The target is a WGR domain-containing protein.

Target sequence: MQLRSDMKAIHQQYTYRPLRWRWAVYHETMYRQGDSYPPKLSTIGTKVCEYQTREEARREVYRLNGWTYREKKV

Starting nanobody, numbered sequentially along the chain: QVQLVESGGGLVQAGDSLTLSCAASGRTSNLSAMGWFRQHPGKEREFVASILLLVGLTYYADSVKGRFTISRDDVKNMVYLQMNSLKPEDTAVYYCAASYLFLKLDDADDYDYWGQGTQVTVSS

All structures and binding outcomes here were computed, and none was measured.

## Variant 1: CDR3 positions 108, 111 and 112

Ala108→Gln + Tyr111→Glu + Asp112→Ser was strongly disfavored by the calculation, which found no reliable binding pose. In the template (the best design so far), Asp112 formed a salt bridge with target Arg58 and a hydrogen bond with target Tyr62. Serine lacks the charge for that bridge, a plausible cause. Ala108 only grazed target Lys72, and Tyr111 bound it through a backbone hydrogen bond. The template was kept.

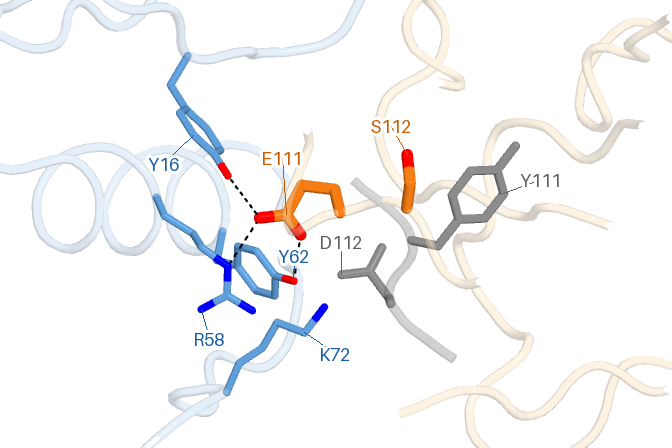
Tyr111→Glu and Asp112→Ser near target Arg58, Tyr62 and Lys72, with old side chains gray, new ones orange and target residues blue. Dashes in these pictures mark polar contacts in a single prediction; the description keeps to bonds found in a majority of the models.

## Variant 2: CDR3 positions 101 and 103

Leu101→Phe + Leu103→Asn greatly reduced predicted binding and left no dependable pose. Leu101 had packed against target Tyr16 and Trp67, whereas Leu103 merely brushed target Arg17. Position 101 was therefore the likelier source of trouble: a rigid ring may not fit where leucine's branched chain did.

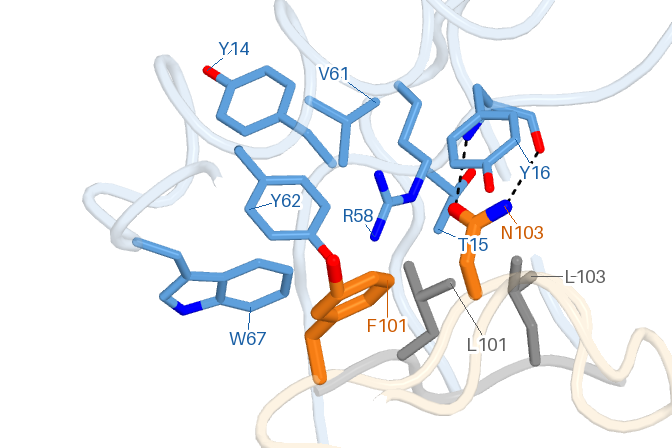
Leu101→Phe and Leu103→Asn, with target residues including Thr15, Tyr16 and Trp67.

## Variant 3: CDR3 positions 102, 111 and 112

Phe102→Thr + Tyr111→Leu + Asp112→Ala was predicted to destabilize the complex severely, and the binder could not be placed with confidence. Phe102 had lain against target His11, Met30 and Leu41, a surface that threonine is probably too small to cover. Alanine at 112 also removed the carboxylate that paired with target Arg58. Either loss could have outweighed the change at 111, where the contact was through the backbone.

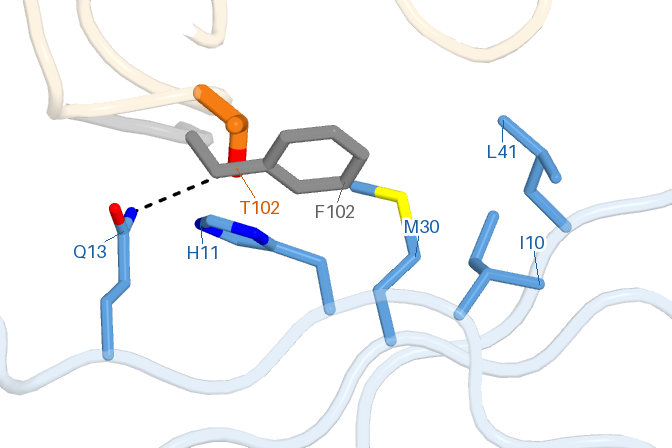
Phe102→Thr beside target His11, Gln13, Met30 and Leu41.

## Variant 4: CDR1 position 32 and CDR2 position 54

With Ser32→Glu + Leu54→Ile, predicted affinity decreased. Glu32 made a hydrogen bond to target His11, which serine had hardly touched, while Ile54 kept leucine's contact with target Ile10 but lost His11. Despite small gains elsewhere, binder Phe102 lost its packing on target His11 and Leu41, and binder Tyr100 lost target Tyr62. The new hydrogen bond apparently did not repay the disturbed aromatic packing.

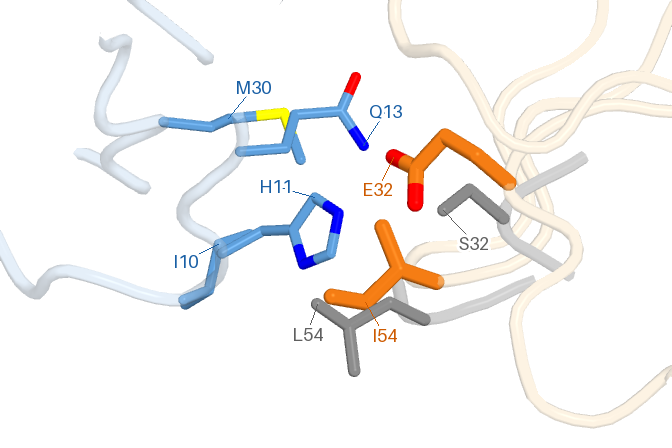
Leu54→Ile and Ser32→Glu near target Ile10, His11, Gln13 and Met30.

## Variant 5: CDR3 positions 100 and 103

Tyr100→Trp + Leu103→Met left predicted binding essentially unchanged. Tryptophan packed against target Tyr62 and Trp67 as tyrosine had, although the backbone hydrogen bond to target Gln13 disappeared. Met103 made only glancing contacts. The site seemed to accommodate a larger ring without rewarding it, and the template stayed.

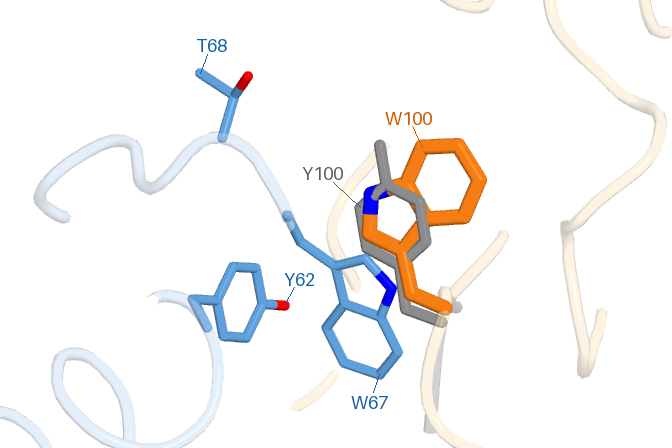
Tyr100→Trp beside target Tyr62, Trp67 and Thr68.

## Variant 6: CDR3 positions 109 and 112

The predicted effect of Asp109→Pro + Asp112→Ile was strongly negative, with no credible pose. Asp109 had made backbone hydrogen bonds to target Arg54 and Lys72, and proline, which restricts backbone geometry, may have distorted that stretch. Isoleucine at 112 could neither pair with target Arg58 nor hydrogen-bond to target Tyr62 through its side chain.

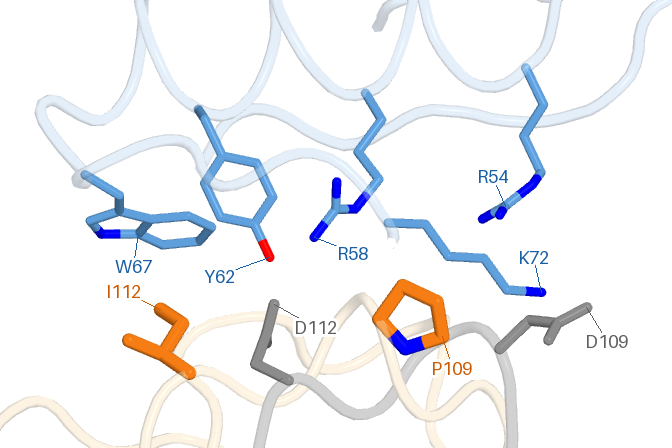
Asp112→Ile and Asp109→Pro near target Arg54, Arg58, Tyr62 and Lys72.

## Variant 7: CDR3 positions 100 and 103

For Tyr100→Phe + Leu103→Phe, predicted affinity stayed about the same. Phe100 preserved the packing on target Tyr62 and Trp67 and the backbone bond to target Gln13, suggesting that tyrosine's hydroxyl was dispensable. Phe103 reached target Met30, Leu41 and Thr43, but backbone hydrogen bonds from binder Asp109 and Asp112 were lost. The added packing brought no net gain, so neither substitution was kept.

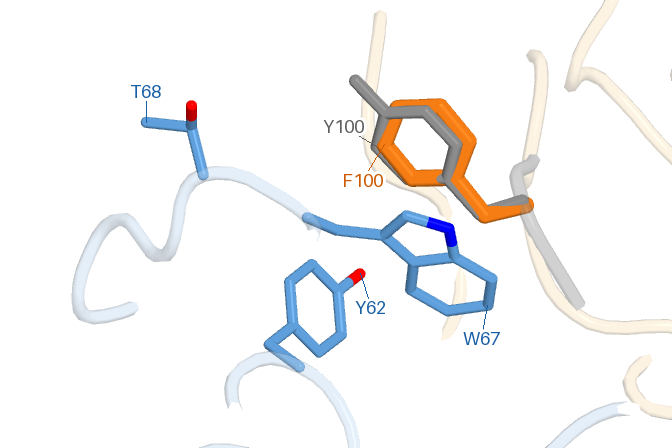
Tyr100→Phe beside target Tyr62, Trp67 and Thr68.

## Variant 8: CDR3 positions 109 and 111

Asp109→Trp + Tyr111→Gln sharply reduced predicted binding, and the model settled on no trustworthy pose. Both original residues had used backbone hydrogen bonds, Asp109 to target Arg54 and Lys72 and Tyr111 to Lys72. Such bonds can survive a side-chain change, so their presence did not explain the result. Tryptophan's bulk may have displaced the loop.

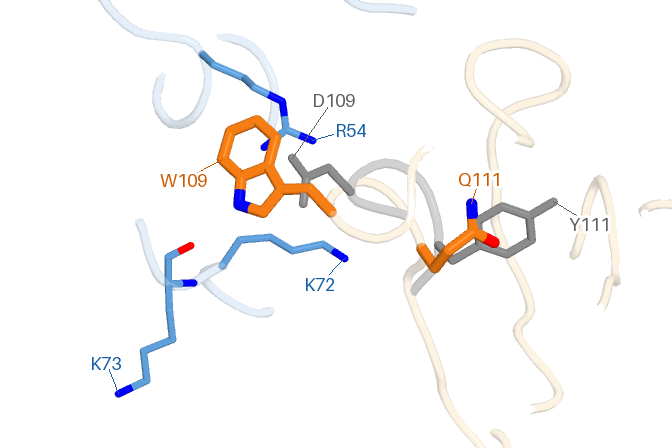
Asp109→Trp and Tyr111→Gln, overlaid on the template's pose, near target Arg54, Lys72 and Lys73.

## Variant 9: Positions 30, 57 and 100

The calculation heavily disfavored Asn30→Val + Leu57→Phe + Tyr100→Ser and gave no secure pose. Serine removed the ring that had rested on target Tyr62 and Trp67, a ring that both tolerated replacements at 100 had retained. This was the leading suspect, since Asn30 in CDR1 scarcely touched target Trp67. However, enlarging Leu57 in CDR2 could also have upset its packing on target Leu41.

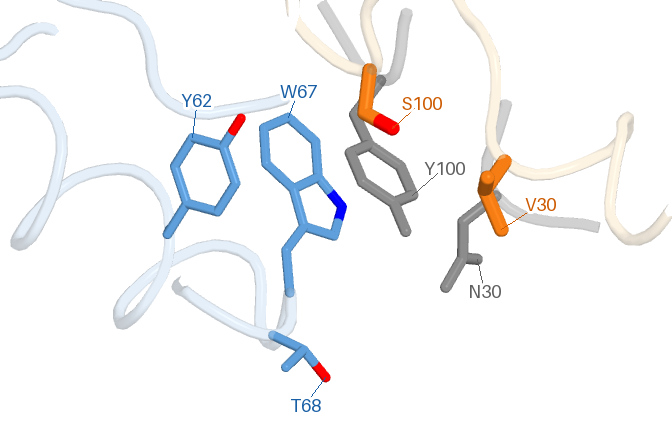
Tyr100→Ser and Asn30→Val near target Tyr62, Trp67 and Thr68.

## Variant 10: Positions 30, 100 and 102

Predicted affinity decreased steeply with Asn30→Asp + Tyr100→Asn + Phe102→Thr, for which no pose was convincing. Besides altering a marginal contact at 30, this variant replaced two aromatic residues with small polar ones. Asn100 offered little surface to target Tyr62 and Trp67, and Thr102 little to target His11, Met30 and Leu41. Much of the hydrophobic interface was presumably lost.

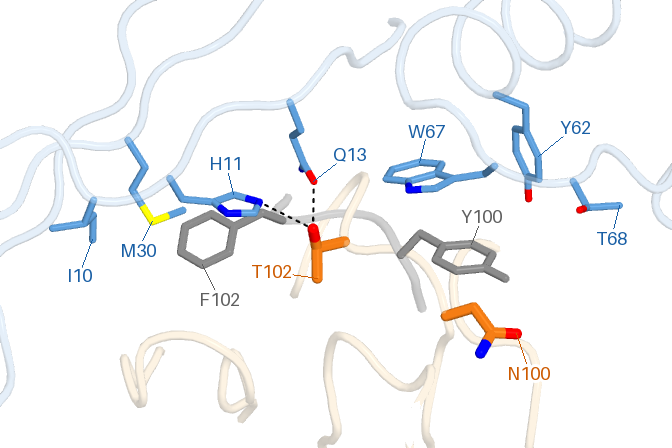
Phe102→Thr and Tyr100→Asn, with target residues including His11, Met30, Tyr62 and Trp67.

## Variant 11: CDR3 positions 101, 108 and 109

Leu101→Val + Ala108→Ser + Asp109→Glu had a large negative predicted effect, and the binder's placement became uncertain. The change at 109 preserved the charge, and Ala108 had been peripheral. Valine, however, is shorter than leucine and branches closer to the backbone, so it may have failed to reach target Tyr16 and Trp67.

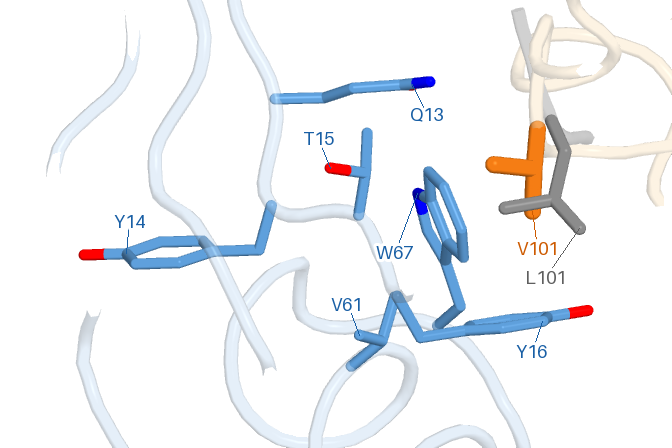
Leu101→Val, with target residues including Thr15, Tyr16 and Trp67.

## Variant 12: CDR3 positions 101, 112 and 113

Leu101→Tyr + Asp112→Tyr + Tyr113→Lys was predicted to destabilize the complex greatly and yielded no reliable pose. Tyr101 brought a bulky ring to leucine's site on target Tyr16 and Trp67, while Tyr112 removed the charge facing target Arg58. Lys113 added a positive charge where tyrosine had skimmed target Arg70. Any of the three could have contributed.

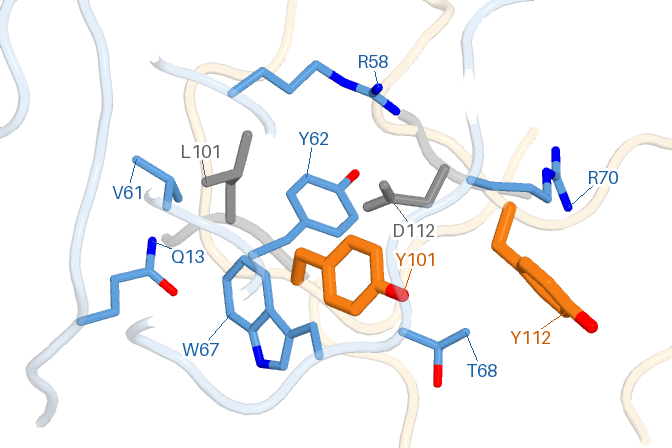
Leu101→Tyr and Asp112→Tyr, with target residues including Arg58, Tyr62, Trp67 and Arg70.

## Variant 13: CDR3 positions 101 and 109

With Leu101→Val + Asp109→Ser, predicted binding was much reduced and no pose could be trusted. Valine at 101 had now fared badly alongside two different residues at 109, strengthening the suspicion that target Tyr16 and Trp67 needed leucine's reach. Because both variants also altered Asp109, next to target Arg54, that remained an inference.

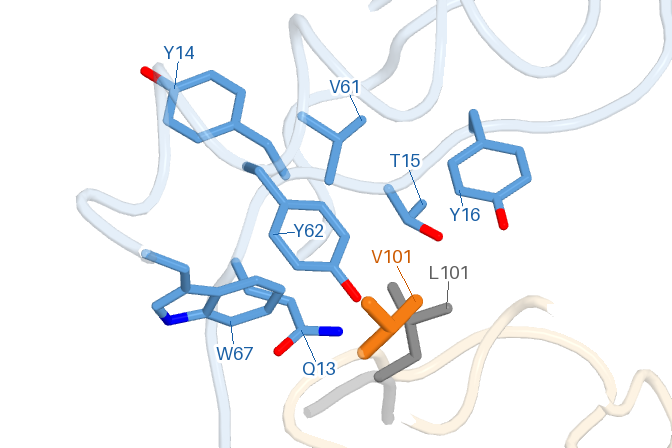
Leu101→Val, with target residues including Tyr16, Tyr62 and Trp67.

## Variant 14: CDR3 positions 108 and 111

Ala108→Glu + Tyr111→Val was favored by the calculation and became the template. Val111 retained the backbone hydrogen bond to target Lys72, so that bond did not need tyrosine's ring. Glu108 still only grazed Lys72, though its negative charge may have suited the basic surroundings. Binder Asp107 gained a salt bridge to target Arg54 and binder Asp109 began packing against that arginine, while backbone bonds from Tyr100 and Asp109 were lost. Neither substitution could be credited alone.

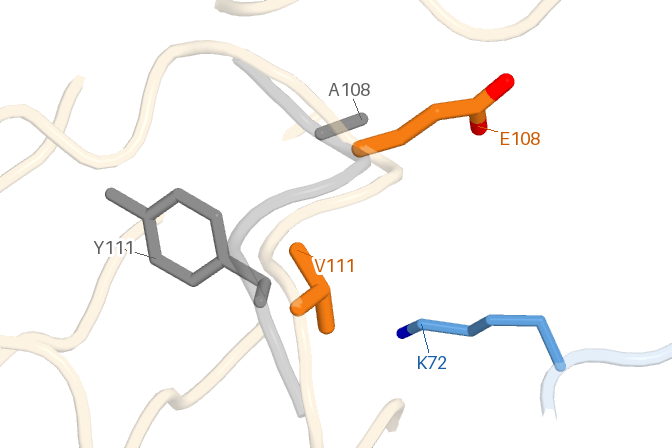
Tyr111→Val and Ala108→Glu near target Lys72.

## Variant 15: CDR3 positions 99, 106 and 109

Ser99→Ala + Asp106→Glu + Asp109→Leu increased predicted affinity, and all three were carried forward. Positions 99 and 106 had no persistent target contact before or after. Leu109 gave up the salt bridge that aspartate made with target Arg54 in the template, but still packed against it. Arginine's long side chain offers a nonpolar surface, which leucine may have exploited. Binder Leu101 also gained contact with target Thr15, so a subtle adjustment of the loop may have contributed.

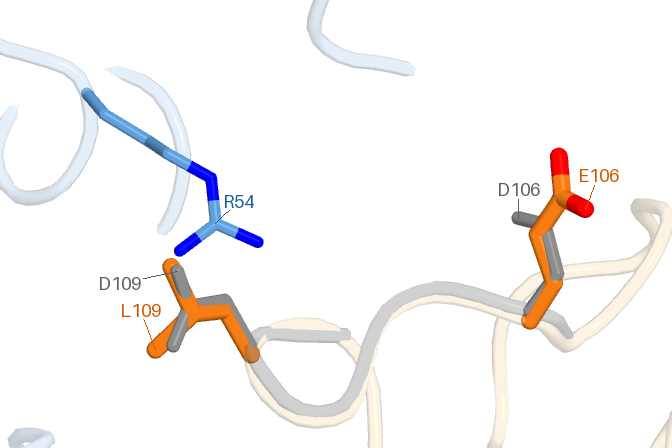
Asp109→Leu and Asp106→Glu, with target Arg54.

## Variant 16: CDR3 positions 101 and 102

Predicted binding was reduced by Leu101→Met + Phe102→Tyr, and the template was retained. Methionine kept leucine's contacts with target Thr15, Tyr16 and Trp67. Tyr102 held on to target His11, Met30 and the backbone bond to Gln13, but lost target Leu41. Its hydroxyl may have been unwelcome on that nonpolar patch, although methionine's greater flexibility could also have carried a cost.

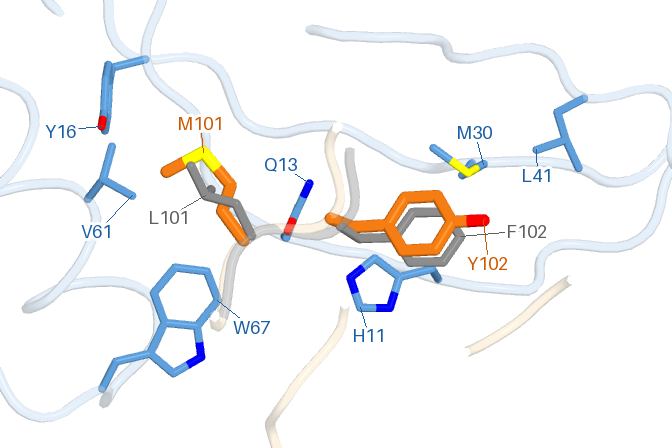
Leu101→Met and Phe102→Tyr, with target residues including Tyr16, Met30, Leu41 and Trp67.

## Variant 17: Positions 54, 102 and 107

Leu54→Ile + Phe102→Glu + Asp107→Tyr was strongly disfavored by the calculation. Glu102 kept the backbone bond to target Gln13 but lost all of phenylalanine's packing, as might be expected of a charge at a largely hydrophobic site. CDR2 loosened too, with Ile54 leaving target Ile10 and Leu57 leaving target Leu41. Tyr107 packed on target Tyr16 and hydrogen-bonded to its backbone, which was evidently too little compensation.

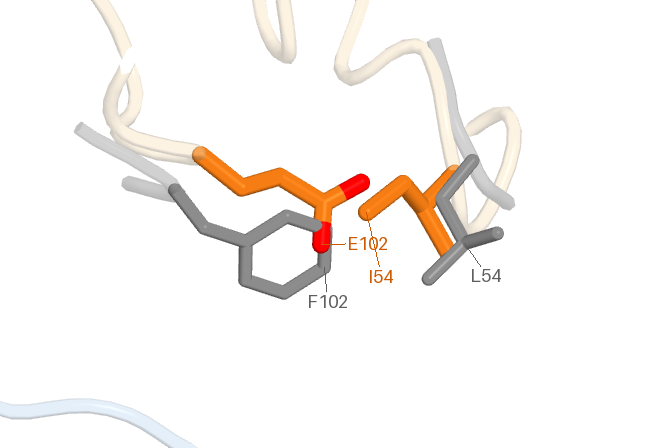
Phe102→Glu and Leu54→Ile, with the template overlaid on the variant's pose and no target residue near enough to draw.

## Variant 18: CDR1 position 30 and CDR3 position 103

The predicted effect of Asn30→Ile + Leu103→Gln was positive, making this variant the template. Asn30 had packed on target Trp67, whereas Ile30 made no lasting contact. Gln103 lightly touched target Thr15, where leucine had had no steady partner. These contacts did not explain the gain.

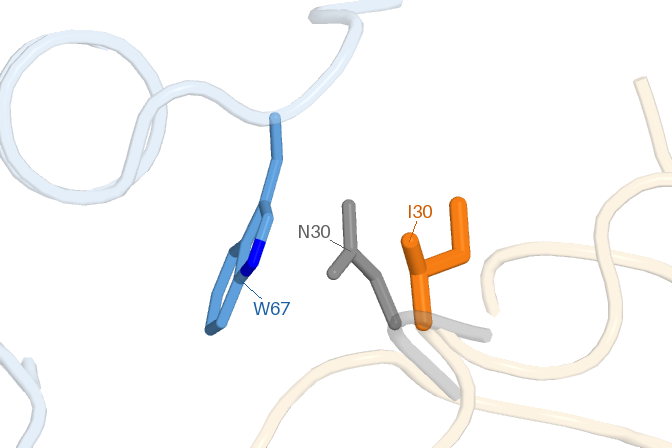
Asn30→Ile, with target Trp67.

## Variant 19: CDR3 positions 100, 103 and 109

Tyr100→Pro + Gln103→Gly + Leu109→Asp greatly decreased predicted affinity. Pro100 still touched target Trp67 but lost target Tyr62, and Gly103 lost the light contact with target Thr15. Asp109 restored a salt bridge and a backbone hydrogen bond to target Arg54 in place of leucine's packing. Those bonds did not rescue the variant, perhaps because it lacked the ring at 100 and because proline and glycine altered the loop's conformational preferences.

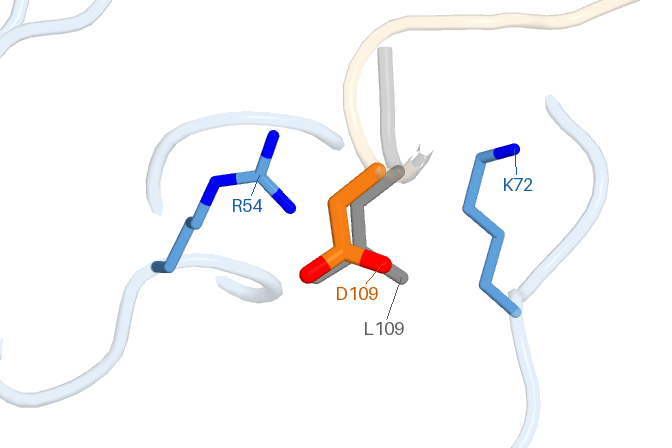
Leu109→Asp near target Arg54 and Lys72.

## The resulting design

Variant 18 was the best overall, with a confidently modelled interface and predicted binding far better than that of the starting nanobody. It carried Asn30→Ile + Ser99→Ala + Leu103→Gln + Asp106→Glu + Ala108→Glu + Asp109→Leu + Tyr111→Val.

Final sequence: QVQLVESGGGLVQAGDSLTLSCAASGRTSILSAMGWFRQHPGKEREFVASILLLVGLTYYADSVKGRFTISRDDVKNMVYLQMNSLKPEDTAVYYCAAAYLFQKLEDELDVDYWGQGTQVTVSS

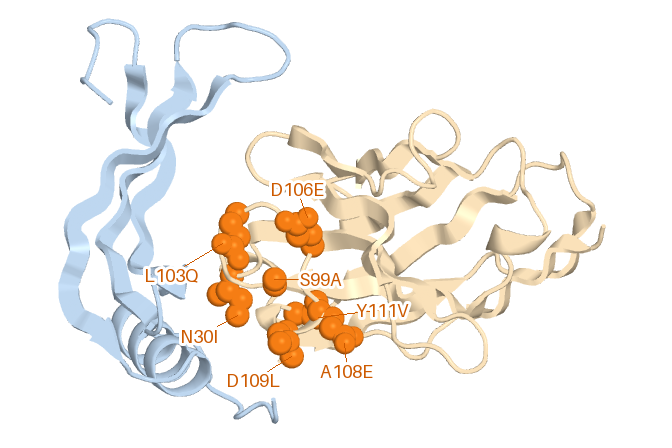
The whole final complex, with the target pale blue, the binder pale orange and side chains that differ from the start as orange spheres.

## What the target wants from a binder

Substitutions were always combined, so the preference at any one position is an inference. The predictions favored a hydrophobic core in CDR3: an aromatic ring at 100 against target Tyr62 and Trp67, leucine at 101 against target Thr15, Tyr16 and Trp67, and phenylalanine at 102 against target His11, Met30 and Leu41. In CDR2, Leu54, Val55 and Leu57 extended this nonpolar surface over target Ile10, Pro39 and Leu41.

The predictions also favored acidic side chains facing the target's helical arginines. Binder Asp112 paired with target Arg58 and hydrogen-bonded to Tyr62. Binder Asp110, which was never varied, did the same with target Arg54 and Tyr16. Nearby, leucine at 109 packed on Arg54, and valine sufficed at 111, where the bond to target Lys72 used the backbone. Positions 30, 103 and 108 made little or no contact in the best design and offered room for variation.

The calculation disfavored variants with a nonaromatic residue at 100, isoleucine at 54, or any tested replacement of Leu101, Phe102 or Asp112. Above all, it argued against gaining a peripheral contact at the expense of the central hydrophobic packing.